# Minibinder edits against RNA polymerase subunit sigma-70

The target was RNA polymerase subunit sigma-70 from Stenotrophomonas pictorum.

Target sequence: MMAGTSEDLQQRFAALLAQHQGIVLKVARAYCHDSEERRDLLQEISIQAWRAFPAFAPERAQFSTWLYRIALNVAISQLRHQRLRLHHHHDVDAARIDDLAAVADSAEDAASLAQLNALIRSLPALDRALLLLHLDDCSHRQISEVLGLSPGNIATRLHRLRQQLRQRLNPSPDR

Starting binder: MDLVERLLRIQSRVMREHEFSADDPDYLQLQWGGLAFLRSLEARGELPDDEESIERKFNEFIERYRR

This is the structural model for those sequences.
Amino acid sequence: MMAGTSEDLQQRFAALLAQHQGIVLKVARAYCHDSEERRDLLQEISIQAWRAFPAFAPERAQFSTWLYRIALNVAISQLRHQRLRLHHHHDVDAARIDDLAAVADSAEDAASLAQLNALIRSLPALDRALLLLHLDDCSHRQISEVLGLSPGNIATRLHRLRQQLRQRLNPSPDR
Amino acid sequence: MDLVERLLRIQSRVMREHEFSADDPDYLQLQWGGLAFLRSLEARGELPDDEESIERKFNEFIERYRR
Repeated sequence: MMAGTSEDLQQRFAALLAQHQGIVLKVARAYCHDSEERRDLLQEISIQAWRAFPAFAPERAQFSTWLYRIALNVAISQLRHQRLRLHHHHDVDAARIDDLAAVADSAEDAASLAQLNALIRSLPALDRALLLLHLDDCSHRQISEVLGLSPGNIATRLHRLRQQLRQRLNPSPDR
Repeated sequence: MDLVERLLRIQSRVMREHEFSADDPDYLQLQWGGLAFLRSLEARGELPDDEESIERKFNEFIERYRR
């Protein structure tokens, strides 16, 4: 790879990442409740995405689908290592407090986002990924390309997850 | 480790030391914008070899961005 080509790649990557960075942020919030762990996850996703970018083929996949695959693979791998070492109860509450601080001027919206993030973090790693992709309006075909599940399996899992989410997100207004 | 990865790791350490939030929507833009800045210095032969001097250059980029 020539030096001028490497600088062109990195500028193209930076522009694409800026356009799609919401993907990385959503994944980091869904997989890490702690802000320091989120910083570490953001860094690792960026490094792995940069390493993979020379092989990205826009005729074969959308950049968003490609980035989701990398971000979710890194996040799931990191979650598995943390769960083997430090599976404890208290992690969920710390993430809720951080979410509220980030949107302090929108108290009602902050409470809903904190509840949604806490629900997502209670799900198995694959179901988190499925939900994130669904909420970003990815087609079942795109979700299949990212997760390797059949479209029928995706439809069935999404139906079950959506019912579970409706029950949790529409509780009594007092909590 | 290649130069891009090394610079990204230095930049992330500086951003953590300055308490940039991982939830800041500009976090990744600062990281990659700073990389483009540092790589332009390298292309002109102006990128220092030591980490502390590289950190100072990245801080110059951050100060310009905040304006």

All structures, and all gains, losses and ties in binding, were computed rather than measured.

## Helix 2 and the loop before it

Under the binder edits Val4→Ala and Trp32→Leu, predicted affinity for the target went down. Binder Val4, in helix 1, had rested against target Trp50, while binder Trp32, in helix 2, had lain across target Phe13, Leu17, Ser46 and Trp50. The variant could not be placed reliably on the target. Shrinking both side chains may have left this largely hydrophobic patch poorly covered, but their effects could not be separated.

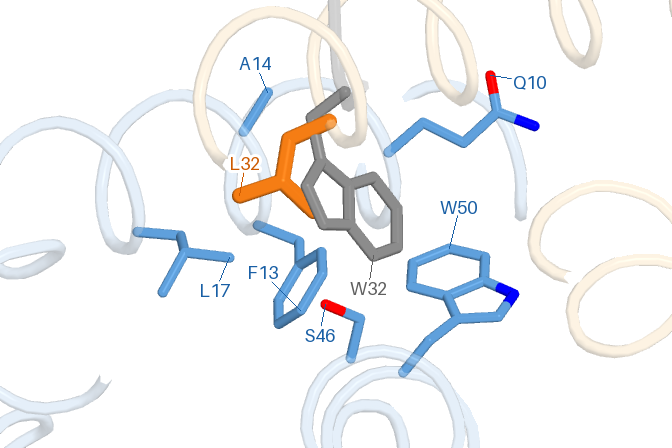
Trp32→Leu near target Phe13, Leu17, Ser46 and Trp50, with the old side chain gray, the new one orange and target residues blue. In every panel, a dashed line is a polar contact in that particular model; the text counts only contacts that most of the models share.

With Asp23→Ala, binding was expected to decrease relative to the running best, still the starting design. Asp23, in the binder's loop, had formed salt bridges with target Arg29 and Arg38. No dependable pose emerged, but alanine cannot pair with arginine, so the lost charge was the likely cause.

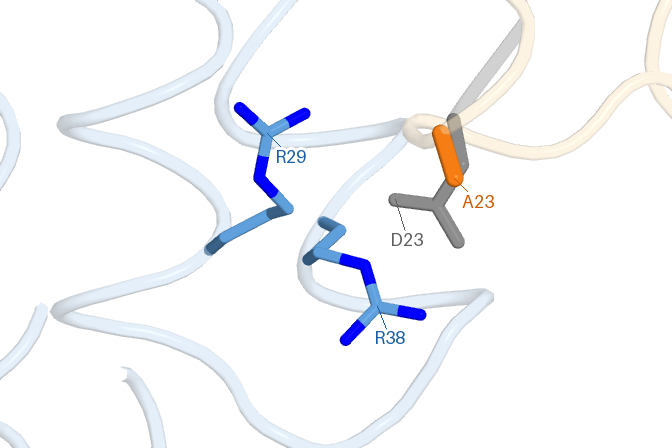
Asp23→Ala beside target Arg29 and Arg38.

The variant with Gln29→Asp, Gln31→Phe and Trp32→Thr had a looser predicted grip than the starting design. Binder Gln29 had leaned on target Ala18, binder Gln31 had hydrogen-bonded to target Ser46, and binder Trp32 had covered the hydrophobic patch. The new binding geometry was uncertain, and no single edit could be blamed.

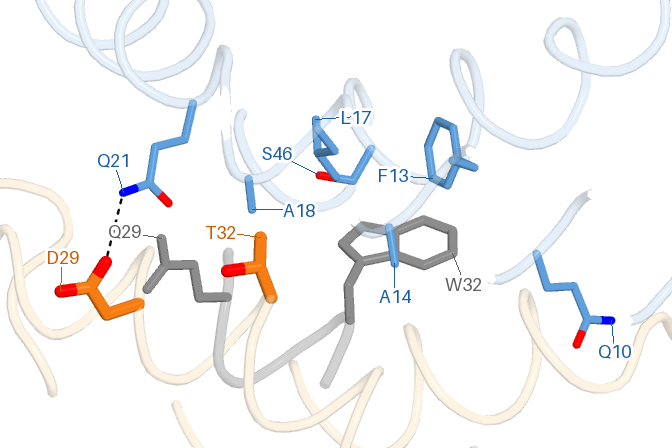
Trp32→Thr and Gln29→Asp with target Phe13, Leu17, Ala18 and Gln21.

Once Ala22→Val, Gln31→Phe and Arg39→Leu were made, the modelled interaction was strengthened, and this variant became the running best. In the loop, Ala22 had met target Arg38 and Arg39, whereas the larger valine met target Arg38 and the hydrophobic Leu42. Binder Phe31 only grazed target Ser46, giving up the hydrogen bond, and binder Leu39 sat against target Gln10 as the arginine had.

Elsewhere, binder Asp2 gained a hydrogen bond and packing with target Trp50, and binder Val4 reached target Gln10. Binder Pro25, Leu28 and Trp32 lost contact with target Gln21, Val24 and Phe13, respectively. The binder seemed to have settled differently, with no one edit clearly responsible.

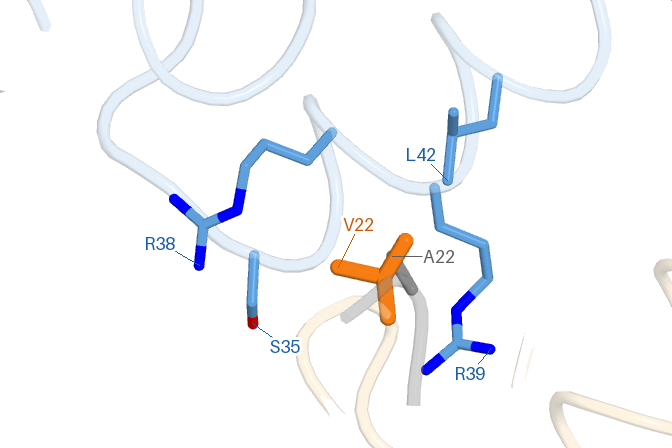
Ala22→Val among target Ser35, Arg38, Arg39 and Leu42.

Carrying Trp32→Ala, the binder was improved in predicted binding, and the edit was kept. In the running best, the tryptophan had lain against target Leu17 and Gln21; the alanine touched target Ala18 instead. Binder Phe31 now reached target Leu42, while binder Val22 traded that residue for target Leu25. Removing the bulky ring probably let helix 2 and the loop seat more comfortably.

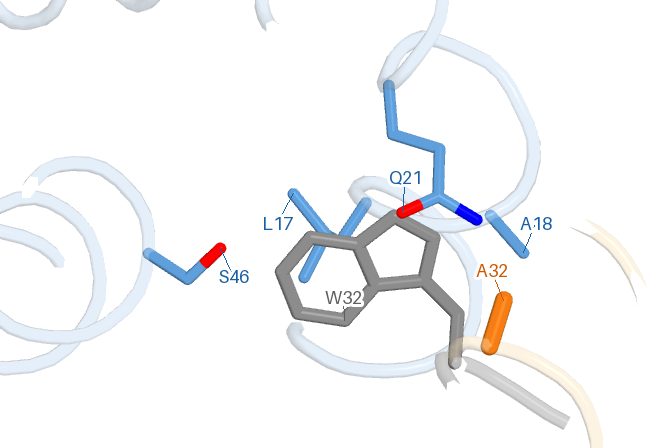
Trp32→Ala with target Leu17, Ala18, Gln21 and Ser46.

Under Leu3→Phe, Asp23→Val and Ala32→Gly, computed affinity moved sharply downward. Binder position 3 only brushed target Gln10 with either side chain. Binder Val23 lost the salt bridges to target Arg29 and Arg38, and Gly32 exchanged contact with target Ala18 for a backbone hydrogen bond to target Gln21. Binder Val4 also left target Phe13, though binder Arg16 escaped the like charge of target Arg39. Given the earlier Asp23→Ala result, the missing carboxylate probably contributed; glycine may also have weakened the helix.

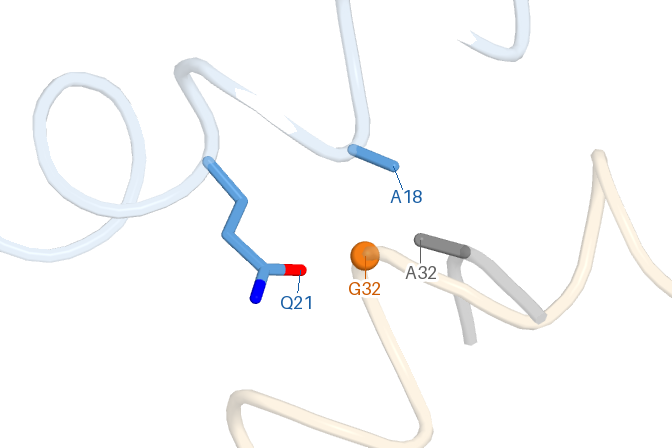
Ala32→Gly beside target Ala18 and Gln21.

## The helical faces and their rim

Under Ala43→Arg, predicted affinity fell steeply. Binder Ala43 had made only glancing contact with target Glu7, at the rim of the interface. An arginine might seem suited to that acidic neighbour, yet the variant had no trustworthy pose. The contacts did not explain so large a loss.

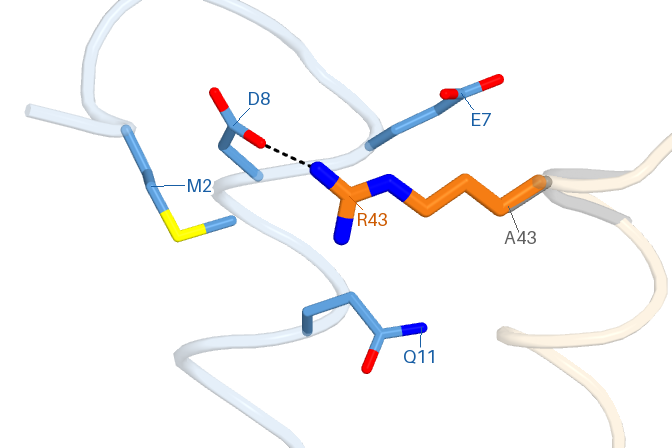
Ala43→Arg near target Met2, Glu7, Asp8 and Gln11.

With Val4→Asn and Phe31→Trp, binding was expected to drop far below that of the running best. Binder Val4 had nestled among target Gln10, Phe13 and Trp50, and binder Phe31 against target Leu42. The variant's placement was unresolved. A polar asparagine may have suited the aromatic patch poorly, or tryptophan may have been too large for position 31.

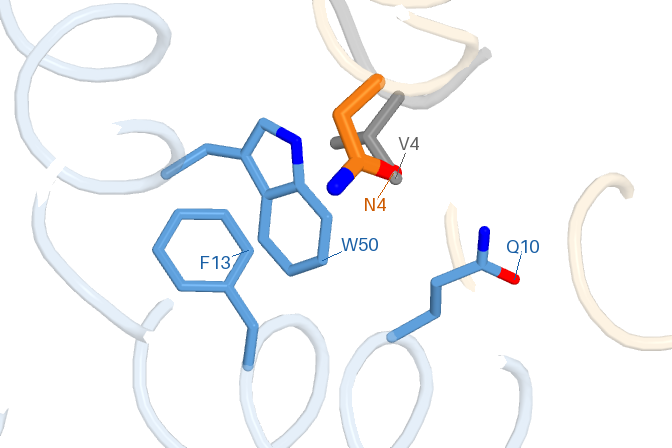
Val4→Asn, with the variant laid onto the earlier design's pose, near target Gln10, Phe13 and Trp50.

The variant with Met15→Ile, Leu28→Ile and Ala32→Met had a much looser modelled grip. Binder Met15 had scarcely reached target Arg39, but binder Leu28 had fitted against target Gln21 and Leu25, and binder Ala32 against target Ala18. The new contacts could not be assigned with confidence. Renewed bulk at position 32 was one possible cause, and β-branched isoleucines in the helices were another.

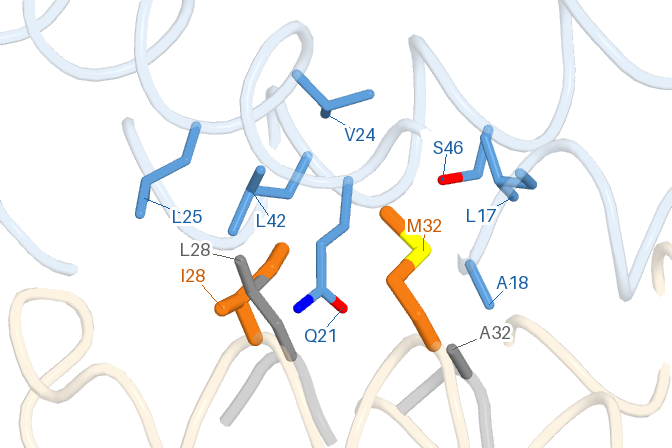
Leu28→Ile and Ala32→Met with target Leu17, Ala18, Gln21 and Leu25.

Once Met15→Asp, Val22→Tyr and Ala32→Tyr were made, the predicted interaction was undermined. Binder position 15 stayed at the fringe of target Arg39. Binder Tyr22 kept target Arg38 and exchanged target Leu25 for Ser35 and Leu42. Binder Tyr32 spread from target Ala18 onto Leu17 and Gln21 and hydrogen-bonded to target Ser46. Binder Leu28 also gained target Leu42, and the backbone of binder Gln29 bonded to target Gln21. These added contacts did not account for the decline, a reminder that touching more of the target need not mean fitting it better.

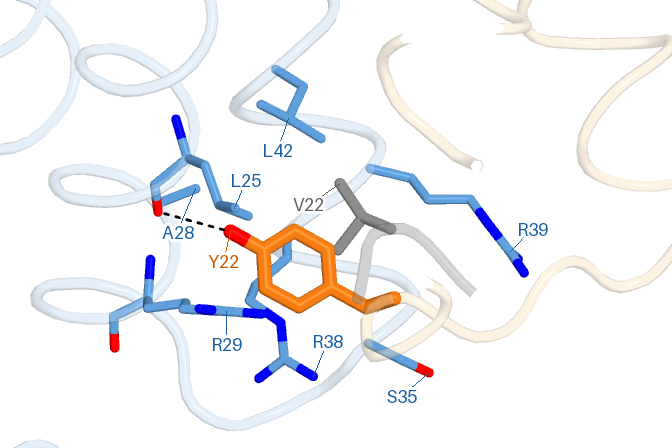
Val22→Tyr among target Leu25, Ser35, Arg38 and Leu42.

Carrying Asp23→Ala, Leu39→Thr and Ala43→Tyr, the binder was severely impaired in predicted binding. The edits removed the carboxylate paired with target Arg29 and Arg38, shortened the side chain against target Gln10, and put a large ring near target Glu7. No reliable complex was obtained. Asp23→Ala had already been unfavorable alone, as had another bulky residue at position 43, so several costs may have added up.

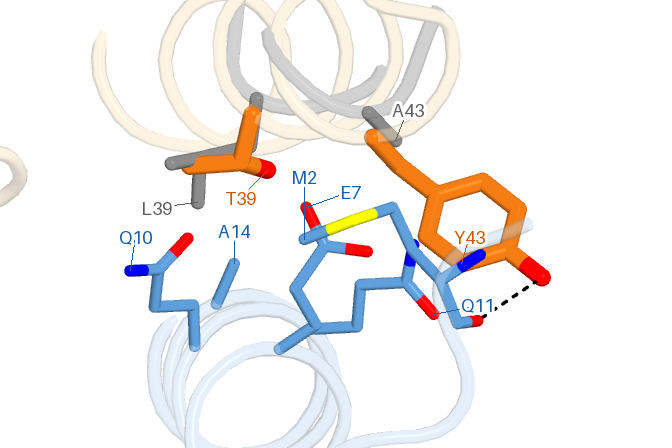
Ala43→Tyr and Leu39→Thr near target Glu7, Gln10, Gln11 and Ala14.

## The surface around target Leu42

Under Phe31→Tyr and Glu42→Val, the binder's computed affinity moved upward, and both edits entered the running best. Binder Tyr31 rested on target Leu42 just as the phenylalanine had, while binder position 42 made no lasting target contact before or after. The contacts left the gain unexplained. The hydroxyl may have suited the partly polar surroundings, but no new hydrogen bond appeared, and an indirect effect of the valine remained possible.

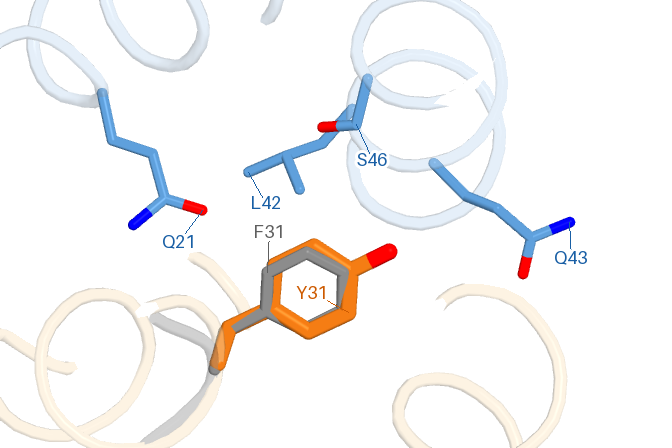
Phe31→Tyr with target Gln21, Leu42, Gln43 and Ser46.

Under Tyr27→Leu and Leu28→Tyr, predicted affinity went down by a wide margin. Binder Tyr27 had hydrogen-bonded to target Arg39 and lain against both that residue and target Leu42. Leucine, lacking the ring and hydroxyl, merely skimmed target Leu42. Binder Tyr28 still contacted target Gln21 and Leu25, but its backbone hydrogen bond to Gln21 was gone. Binder Tyr31 also lost target Leu42. A new backbone hydrogen bond between binder Asp23 and target Arg29 apparently could not offset these losses.

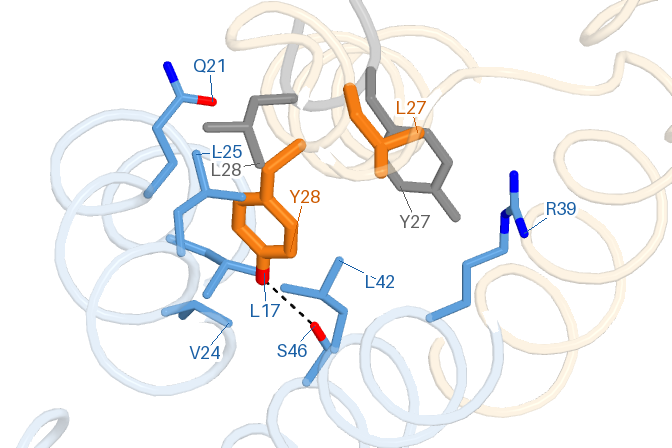
Leu28→Tyr and Tyr27→Leu with target Gln21, Leu25, Arg39 and Leu42.

## Helix 1 and the patch around target Phe13

With Leu8→Phe, Phe20→Leu and Phe61→Tyr, binding was expected to stay about level with the running best, and the edits were not kept. Binder Phe8 retained the leucine's contacts with target Ser46 and Ile47 and added target Phe13 and Leu17. However, binder Val4 and Leu35 both lost target Phe13, so gains and losses may have cancelled. Binder position 20 kept its backbone hydrogen bond to target Arg39, and position 61, in helix 3, had no persistent target contact either way.

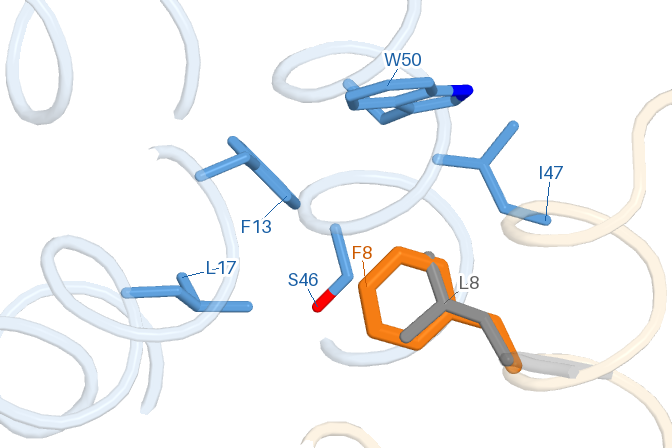
Leu8→Phe among target Phe13, Leu17, Ser46, Ile47 and Trp50.

The variant with Leu3→Ser and Met15→Tyr had a far looser predicted grip than the running best. Binder Ser3 hydrogen-bonded to target Gln10, which the leucine had hardly reached, and binder Tyr15 remained as marginal to target Arg39 as the methionine had been. Binder Tyr31 gained target Gln21, while binder Leu35 lost target Phe13. That lost hydrophobic contact may have mattered, but it had also vanished in the preceding variant, so the size of the drop was not explained.

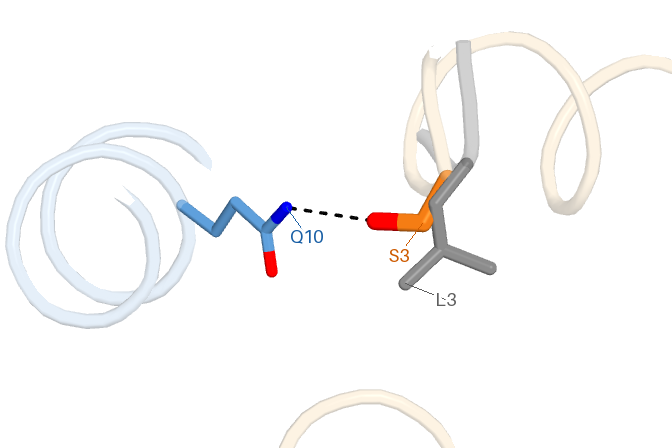
Leu3→Ser beside target Gln10.

## The whole interface

The overall best design was the variant that introduced Phe31→Tyr and Glu42→Val. It differed from the start by Ala22→Val, Gln31→Tyr, Trp32→Ala, Arg39→Leu and Glu42→Val. It was predicted to bind far better than the start, and its interface was modelled with confidence.

Final binder: MDLVERLLRIQSRVMREHEFSVDDPDYLQLYAGGLAFLLSLVARGELPDDEESIERKFNEFIERYRR

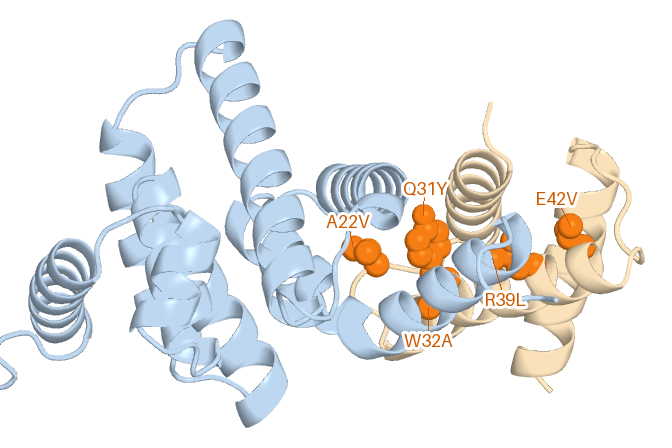
The final complex, with the target pale blue, the binder pale orange and the side chains that differ from the start as orange spheres.

In the binder's loop, the predictions favored an acidic Asp23 facing target Arg29 and Arg38, alongside a compact, hydrophobic Val22. In helix 2, they favored Tyr27 against target Arg39 and Leu42, Leu28 against target Gln21 and Leu25, Tyr31 on target Leu42, and a small Ala32 opposite target Ala18. Of these, only Asp23 and Ala32 were supported by single edits.

Aliphatic binder residues Val4, Leu8, Leu35 and Leu39 covered the region of target Gln10, Phe13, Ile47 and Trp50. Polar contacts, never edited, completed the interface: binder Asp2 with target Trp50, Glu5 with target Arg51, Ser12 with target Gln43, and Arg16 with target Glu36 and Asp40.

The predictions disfavored removing the charge at binder position 23, and placing bulky residues at 32 or 43. With less certainty, because the edits came in groups, they also disfavored replacing Val4, Met15, Tyr27 or Leu28.